The target is acireductone dioxygenase 4 from Arabidopsis thaliana.

Target sequence: ALEAWFMDDSNEDQRLPHHRNPKELVSLDYLAELGVLYWKLNPENYENDSELSKIREDRGYDYMDLLDLCPEKVSNYEEKLKNFFTEHIHKDEEIRYCLAGSGYFDVRDKDDRWIRIWMQPGDLIVLPAGIYHRFTLDASNYIKLMRLFVGEPVWTPYNRPQEEHPVRKKYIHGLTYKFGETVKAH

Starting nanobody, numbered sequentially along the chain: EVQLVESGGGLVQPGGSLTLSCAASGFPVSGYFMAWYRQAPGKKRELVAGVDVGGSKLYMDSVKGRFTISRDNAKNSVYLQMNSLRAEDTAVYYCAASDSDWDSEYYWGQGTLVTVSS

All structures and binding effects described here are predicted by computation, and none has been measured in a laboratory.

## Variant 1: positions 57, 100 and 103

Swapping the binder's lysine 57 to proline, serine 100 to asparagine and aspartate 103 to tyrosine is predicted to improve binding greatly. In CDR3, Ser100 only grazes the target, whereas Asn100 hydrogen-bonds to the backbone of target Asp68 and Lys73. Asp103 is also scarcely engaged, but Tyr103 rests against target Phe84, Trp155 and Pro157, a nonpolar surface suited to an aromatic ring. Pro57 in CDR2, like the lysine, makes little contact. The CDR3 swaps are the likelier contributors, although neither is isolated. This variant becomes the template for further swaps.

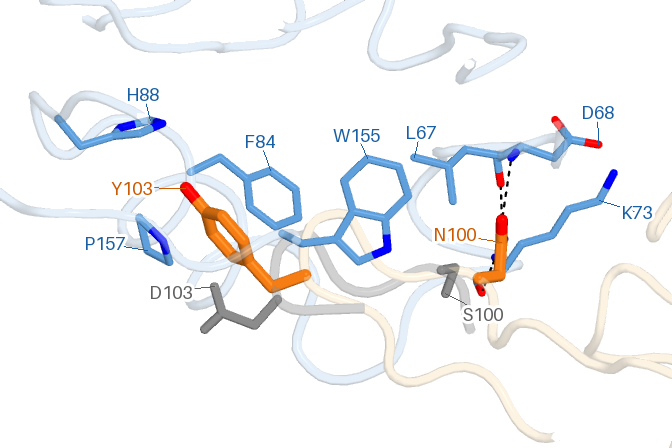
Serine 100 to asparagine and aspartate 103 to tyrosine, with old side chains in gray, new ones in orange and target residues, including Asp68, Lys73, Phe84 and Trp155, in blue. Only one of the repeated predictions is pictured each time, with dashes for its possible hydrogen bonds; the text counts only contacts that most of the models share.

## Variant 2: positions 52, 103 and 104

With aspartate 52 to isoleucine, tyrosine 103 to isoleucine and serine 104 to glutamine, the design ranks far lower than the template. In the template, Asp52 of CDR2 forms a salt bridge with target Lys144, Tyr103 covers the nonpolar surface, and Ser104 hydrogen-bonds to target Arg147. Isoleucine supplies neither a charge nor a ring, which may matter, but the variant cannot be placed reliably on the target.

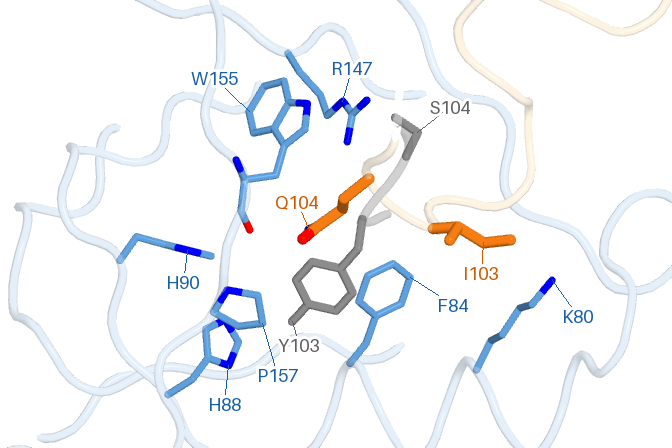
Tyrosine 103 to isoleucine and serine 104 to glutamine, with target Phe84, Arg147, Trp155 and Pro157.

## Variant 3: positions 100 and 103

Changing asparagine 100 to proline and tyrosine 103 to aspartate is expected to hurt severely. Pro100 touches target Val74 but cannot donate hydrogen bonds, and the links to the target backbone disappear. Asp103 gives up the aromatic packing and brings its negative charge near target Glu94. Binder Asp52 and Leu58 also lose contact with target Leu66. Because Pro57 is still present, the result supports a CDR3 origin for the gain in variant 1.

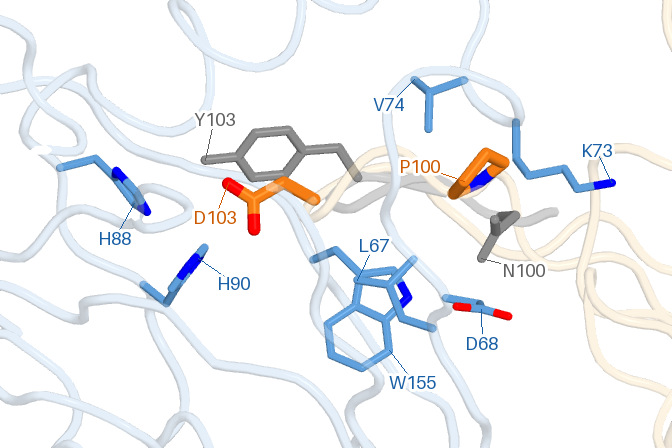
Asparagine 100 to proline and tyrosine 103 to aspartate, with target Asp68, Lys73, Val74 and Trp155.

## Variant 4: positions 52, 100 and 106

Aspartate 52 to tryptophan, asparagine 100 to arginine and tyrosine 106 to valine are together predicted to be highly damaging. They remove the side chains that pair with target Lys144, bond to the target backbone and, in the case of Tyr106, engage target Glu152 and Pro153. The bulkier residues at 52 and 100 may also fit poorly, though the modelled complex is too uncertain to show this.

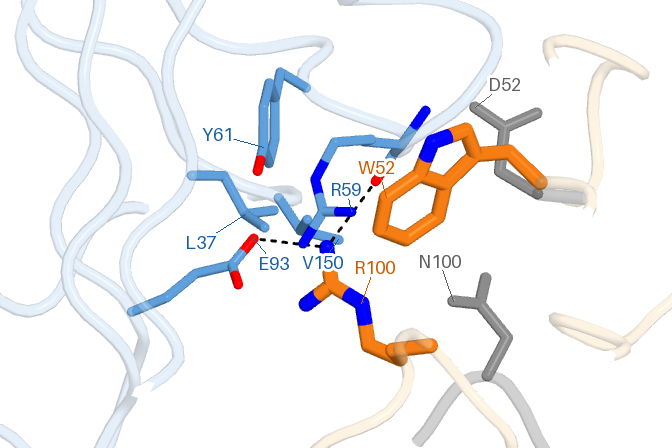
Asparagine 100 to arginine and aspartate 52 to tryptophan, with the template overlaid on the variant's pose and target Leu37, Arg59, Tyr61 and Glu93 drawn.

## Variant 5: positions 58 and 102

The pair leucine 58 to methionine and tryptophan 102 to aspartate ranks far lower. The template's Trp102 sits in a largely hydrophobic pocket that includes target Leu67, Leu69, Phe84, Phe135 and Leu145, while Leu58 lies against target Tyr46, Met64 and Leu66. No dependable arrangement emerges for the variant. The cost of burying a charge in the pocket is a plausible cause, but the methionine may contribute.

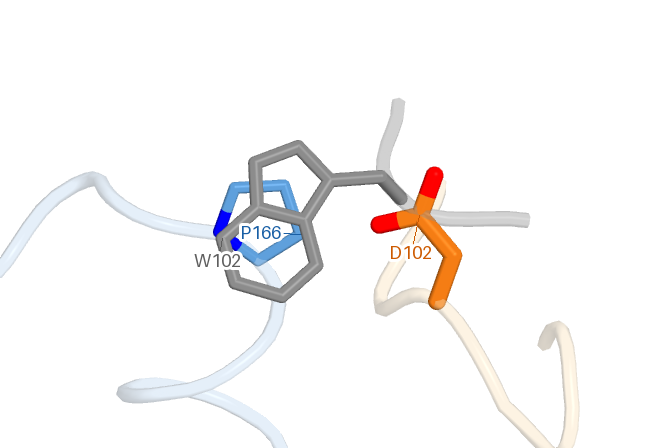
Tryptophan 102 to aspartate, with the template overlaid on the variant's pose and target Pro166 drawn.

## Variant 6: positions 58, 104 and 106

Swapping leucine 58 to isoleucine, serine 104 to aspartate and tyrosine 106 to valine is predicted to impair binding sharply. Valine cannot reproduce the hydrogen bond from Tyr106 to target Glu152, isoleucine reshapes a side chain that fits against target Met64 and Leu66, and aspartate adds charge to an already acidic CDR3. The new contacts are too uncertain to indicate which change matters most.

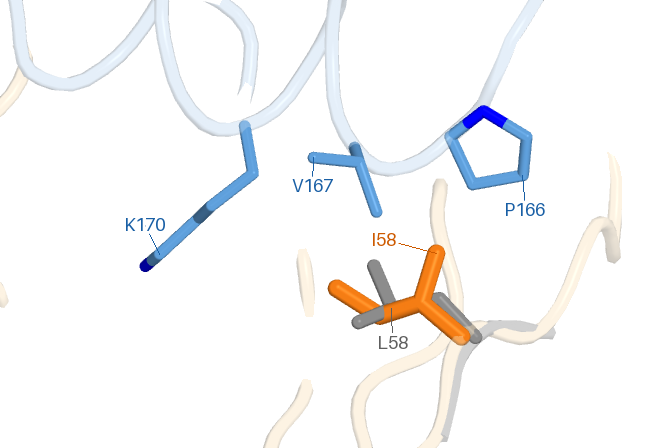
Leucine 58 to isoleucine, with the template overlaid on the variant's pose and target Pro166, Val167 and Lys170 drawn.

## Variant 7: positions 52, 100 and 103

A variant combining aspartate 52 to glutamine, asparagine 100 to leucine and tyrosine 103 to valine ranks far lower. Its position on the target is unresolved, so any explanation rests on the old contacts. Glutamine lacks the charge that complements target Lys144, leucine's side chain cannot hydrogen-bond to the target backbone, and valine offers target Trp155 and Pro157 less surface than tyrosine does.

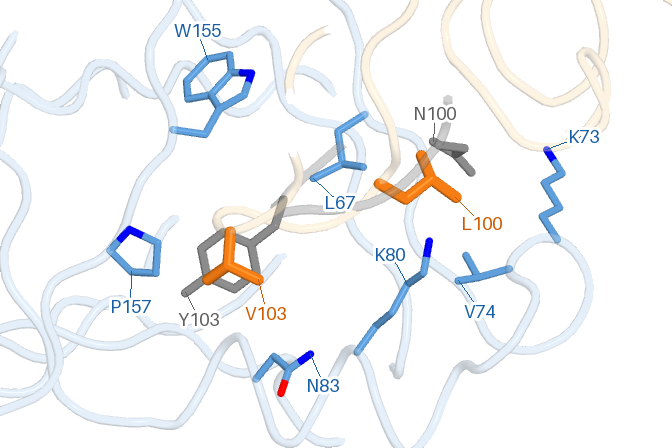
Asparagine 100 to leucine and tyrosine 103 to valine, with target Leu67, Lys73, Trp155 and Pro157.

## Variant 8: positions 57 and 99

Proline 57 to serine with aspartate 99 to isoleucine is expected to hurt greatly. In the template, Pro57 only brushes target Glu47, and Asp99 only brushes target Leu67, yet the variant yields no trustworthy complex. The contacts do not explain this result, which may reflect altered loop conformations.

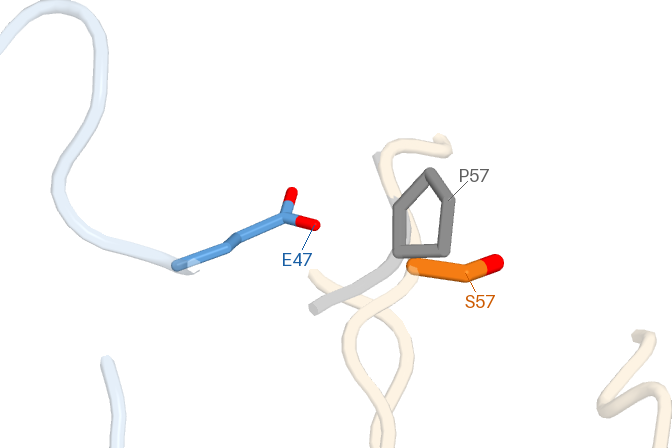
Proline 57 to serine, with target Glu47.

## Variant 9: positions 33, 52 and 102

Together, phenylalanine 33 to tyrosine, aspartate 52 to serine and tryptophan 102 to leucine are predicted to impair binding. The binder shifts on the target. Tyr33 in CDR1 keeps the contact with target Leu66 but not those with Met64 and Asp65, and Ser52 loses the salt bridge to target Lys144. Leu102 fills less of the pocket, while still meeting target Leu67, Phe84 and Phe135. This comparison cannot separate the effects, and variant 1 remains the template.

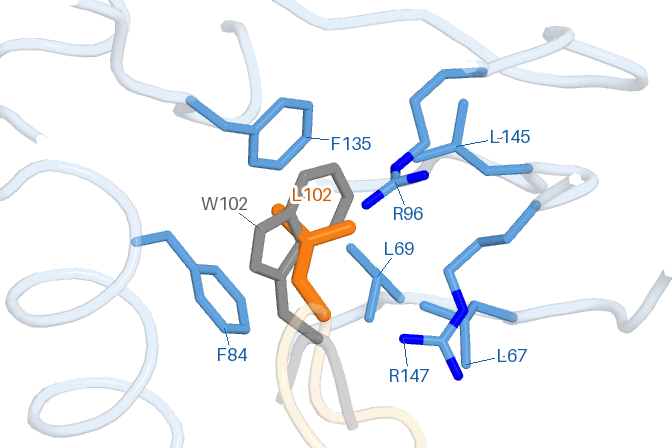
Tryptophan 102 to leucine, with target Leu67, Phe84, Phe135 and Arg147.

## Variant 10: positions 57, 58 and 106

Proline 57 to histidine, leucine 58 to tyrosine and tyrosine 106 to histidine are predicted to be tolerated, leaving the rank about the same. His57 makes a backbone hydrogen bond with target Tyr46, and Tyr58 bonds to target Arg56 while still lying against Tyr46 and Met64. His106 exchanges the bond to target Glu152 for bonds to Tyr63 and Trp155. Lost salt bridges, from binder Arg45 to target Glu152 and binder Asp52 to target Lys144, may offset these gains. The swaps are not kept.

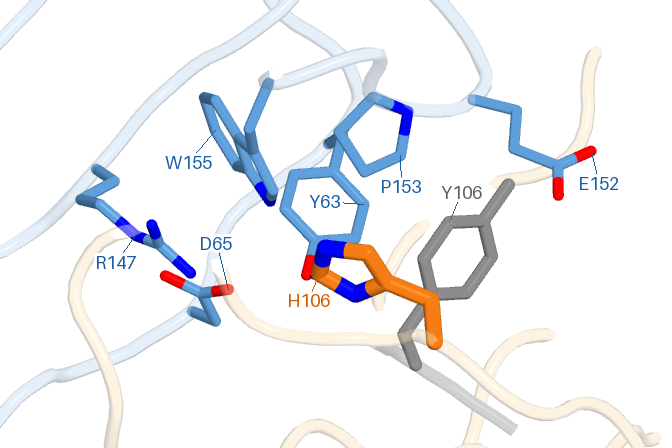
Tyrosine 106 to histidine, with target Tyr63, Glu152, Pro153 and Trp155.

## Variant 11: positions 98, 99 and 102

Serine 98 to arginine, aspartate 99 to glutamate and tryptophan 102 to leucine are jointly predicted to be highly advantageous. Where Ser98 hydrogen-bonds to target Asp65, Arg98 forms a salt bridge and also bonds to the backbone of target Leu66, although it approaches the like-charged Arg147. Glu99, longer than the scarcely engaged aspartate, gains a hydrogen bond to target Ser75 and a salt bridge to Lys80.

Leu102 retains contact with target Leu67, Phe84 and Phe135, along with the backbone hydrogen bond to Arg147. The new charge pairs probably drive the gain, though no swap is tested alone. Leucine's presence here also suggests that it is not the main problem in variant 9. This design becomes the template.

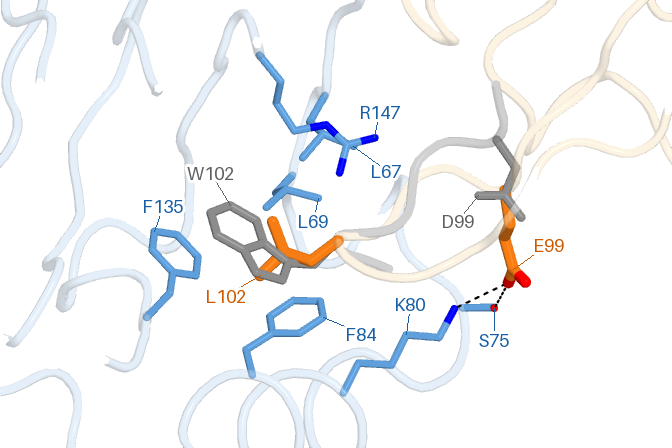
Tryptophan 102 to leucine and aspartate 99 to glutamate, with target Leu67, Ser75, Lys80, Phe84 and Phe135.

## Variant 12: positions 54 and 102

With glycine 54 to glutamine and leucine 102 to phenylalanine, the design ranks about level with the template. Unlike the glycine, Gln54 hydrogen-bonds to target Asp68, Tyr142 and Lys144, and Phe102 extends the pocket contacts to target Leu69 and Leu145. Meanwhile, binder Val53 and Asn100 lose their hold on target Lys73, and binder Tyr106 no longer rests against target Tyr63. Gains and losses may cancel, and the template is unchanged.

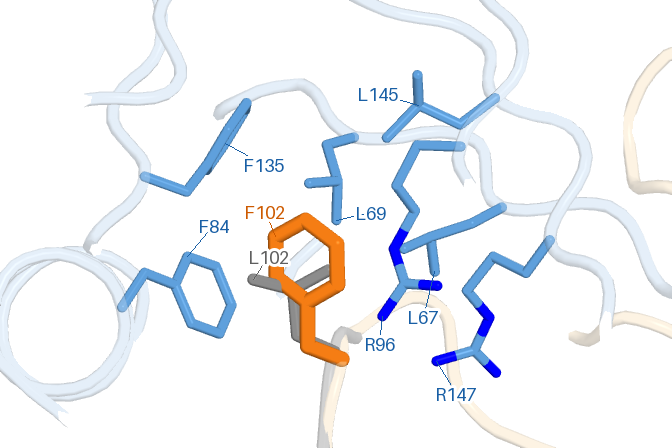
Leucine 102 to phenylalanine, with target Leu67, Leu69, Phe84, Phe135 and Leu145.

## Variant 13: positions 33, 99 and 100

Changing phenylalanine 33 to tyrosine, glutamate 99 to aspartate and asparagine 100 to methionine is expected to hurt. Tyr33 preserves the contacts with target Asp65 and Leu66, and Asp99 still pairs with target Lys80 but no longer bonds to Ser75. Met100 lies against target Leu67 and Asp68 without asparagine's hydrogen bonds. Nearby, binder Asp101 loses its salt bridge to target Lys80, and both it and Tyr103 lose contact with target Phe84, suggesting a less well seated CDR3. The variant is set aside.

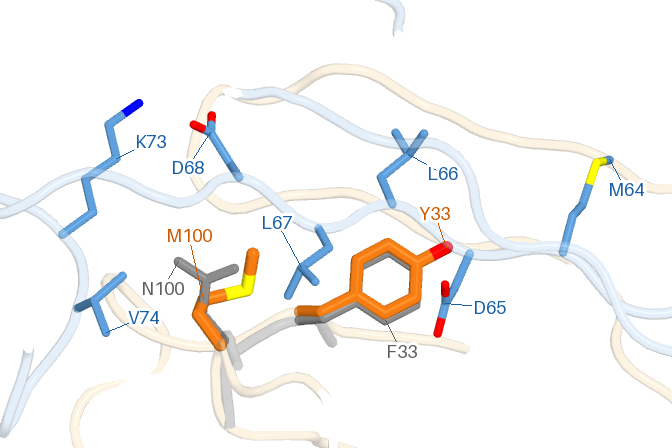
Asparagine 100 to methionine and phenylalanine 33 to tyrosine, with target Asp65, Leu66, Leu67, Asp68 and Lys73.

## Variant 14: positions 29 and 33

The pair valine 29 to isoleucine and phenylalanine 33 to tyrosine ranks slightly higher, and both CDR1 swaps are kept. Neither residue at 29 contacts the target consistently, and Tyr33 meets target Asp65 and Leu66 as phenylalanine does, so the contacts do not explain the small gain. Binder Glu99 loses its bond to target Ser75. Variant 13 also lacks that bond and carries Tyr33, which makes Met100 the likelier liability there.

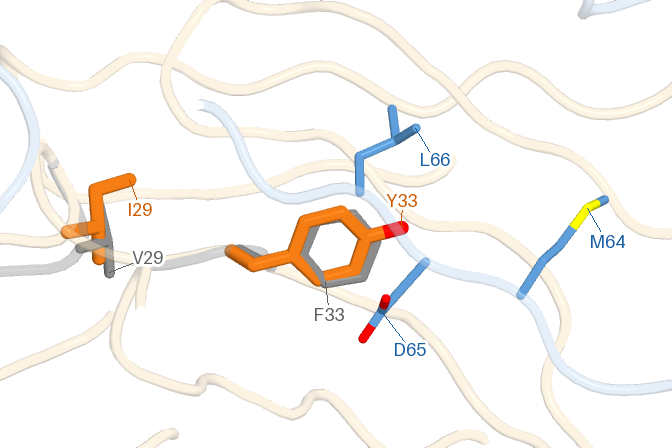
Phenylalanine 33 to tyrosine and valine 29 to isoleucine, with target Met64, Asp65 and Leu66.

## The resulting design

Variant 14 is the best design overall, ranking far higher than the start, with a confidently predicted interface. It carries Pro57, Asn100 and Tyr103 from variant 1, Arg98, Glu99 and Leu102 from variant 11, and its own Ile29 and Tyr33.

Final sequence: EVQLVESGGGLVQPGGSLTLSCAASGFPISGYYMAWYRQAPGKKRELVAGVDVGGSPLYMDSVKGRFTISRDNAKNSVYLQMNSLRAEDTAVYYCAARENDLYSEYYWGQGTLVTVSS

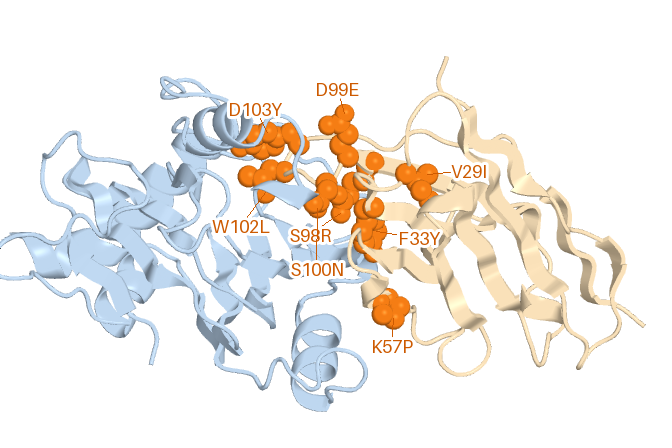
The final complex, with the target in pale blue, the binder in pale orange and side chains that differ from the start as orange spheres.

## What the predictions favor

The predictions favor an interface led by CDR3, although individual roles are inferred from combined swaps. Its polar part uses arginine at 98 for target Asp65, acidic residues at 99 and 101 for target Lys80, and asparagine at 100 for the backbone of target Asp68 and Lys73. Position 102 calls for a hydrophobic side chain against target Leu67, Phe84 and Phe135, where leucine appears sufficient and larger rings also fit. Tyrosine at 103 suits target Trp155 and Pro157, and tyrosine or histidine at 106 can hydrogen-bond to target Tyr63.

Outside CDR3, the favored binder places an aromatic ring at 33 against target Asp65 and Leu66, aspartate at 52 near target Lys144, and leucine or tyrosine at 58 against target Tyr46 and Met64.

The changes to avoid are those seen only in lower-ranking variants, notably replacing binder Asp52, Asn100 or Tyr103, introducing aspartate at 102, 103 or 104, and placing isoleucine at 99 or valine at 106.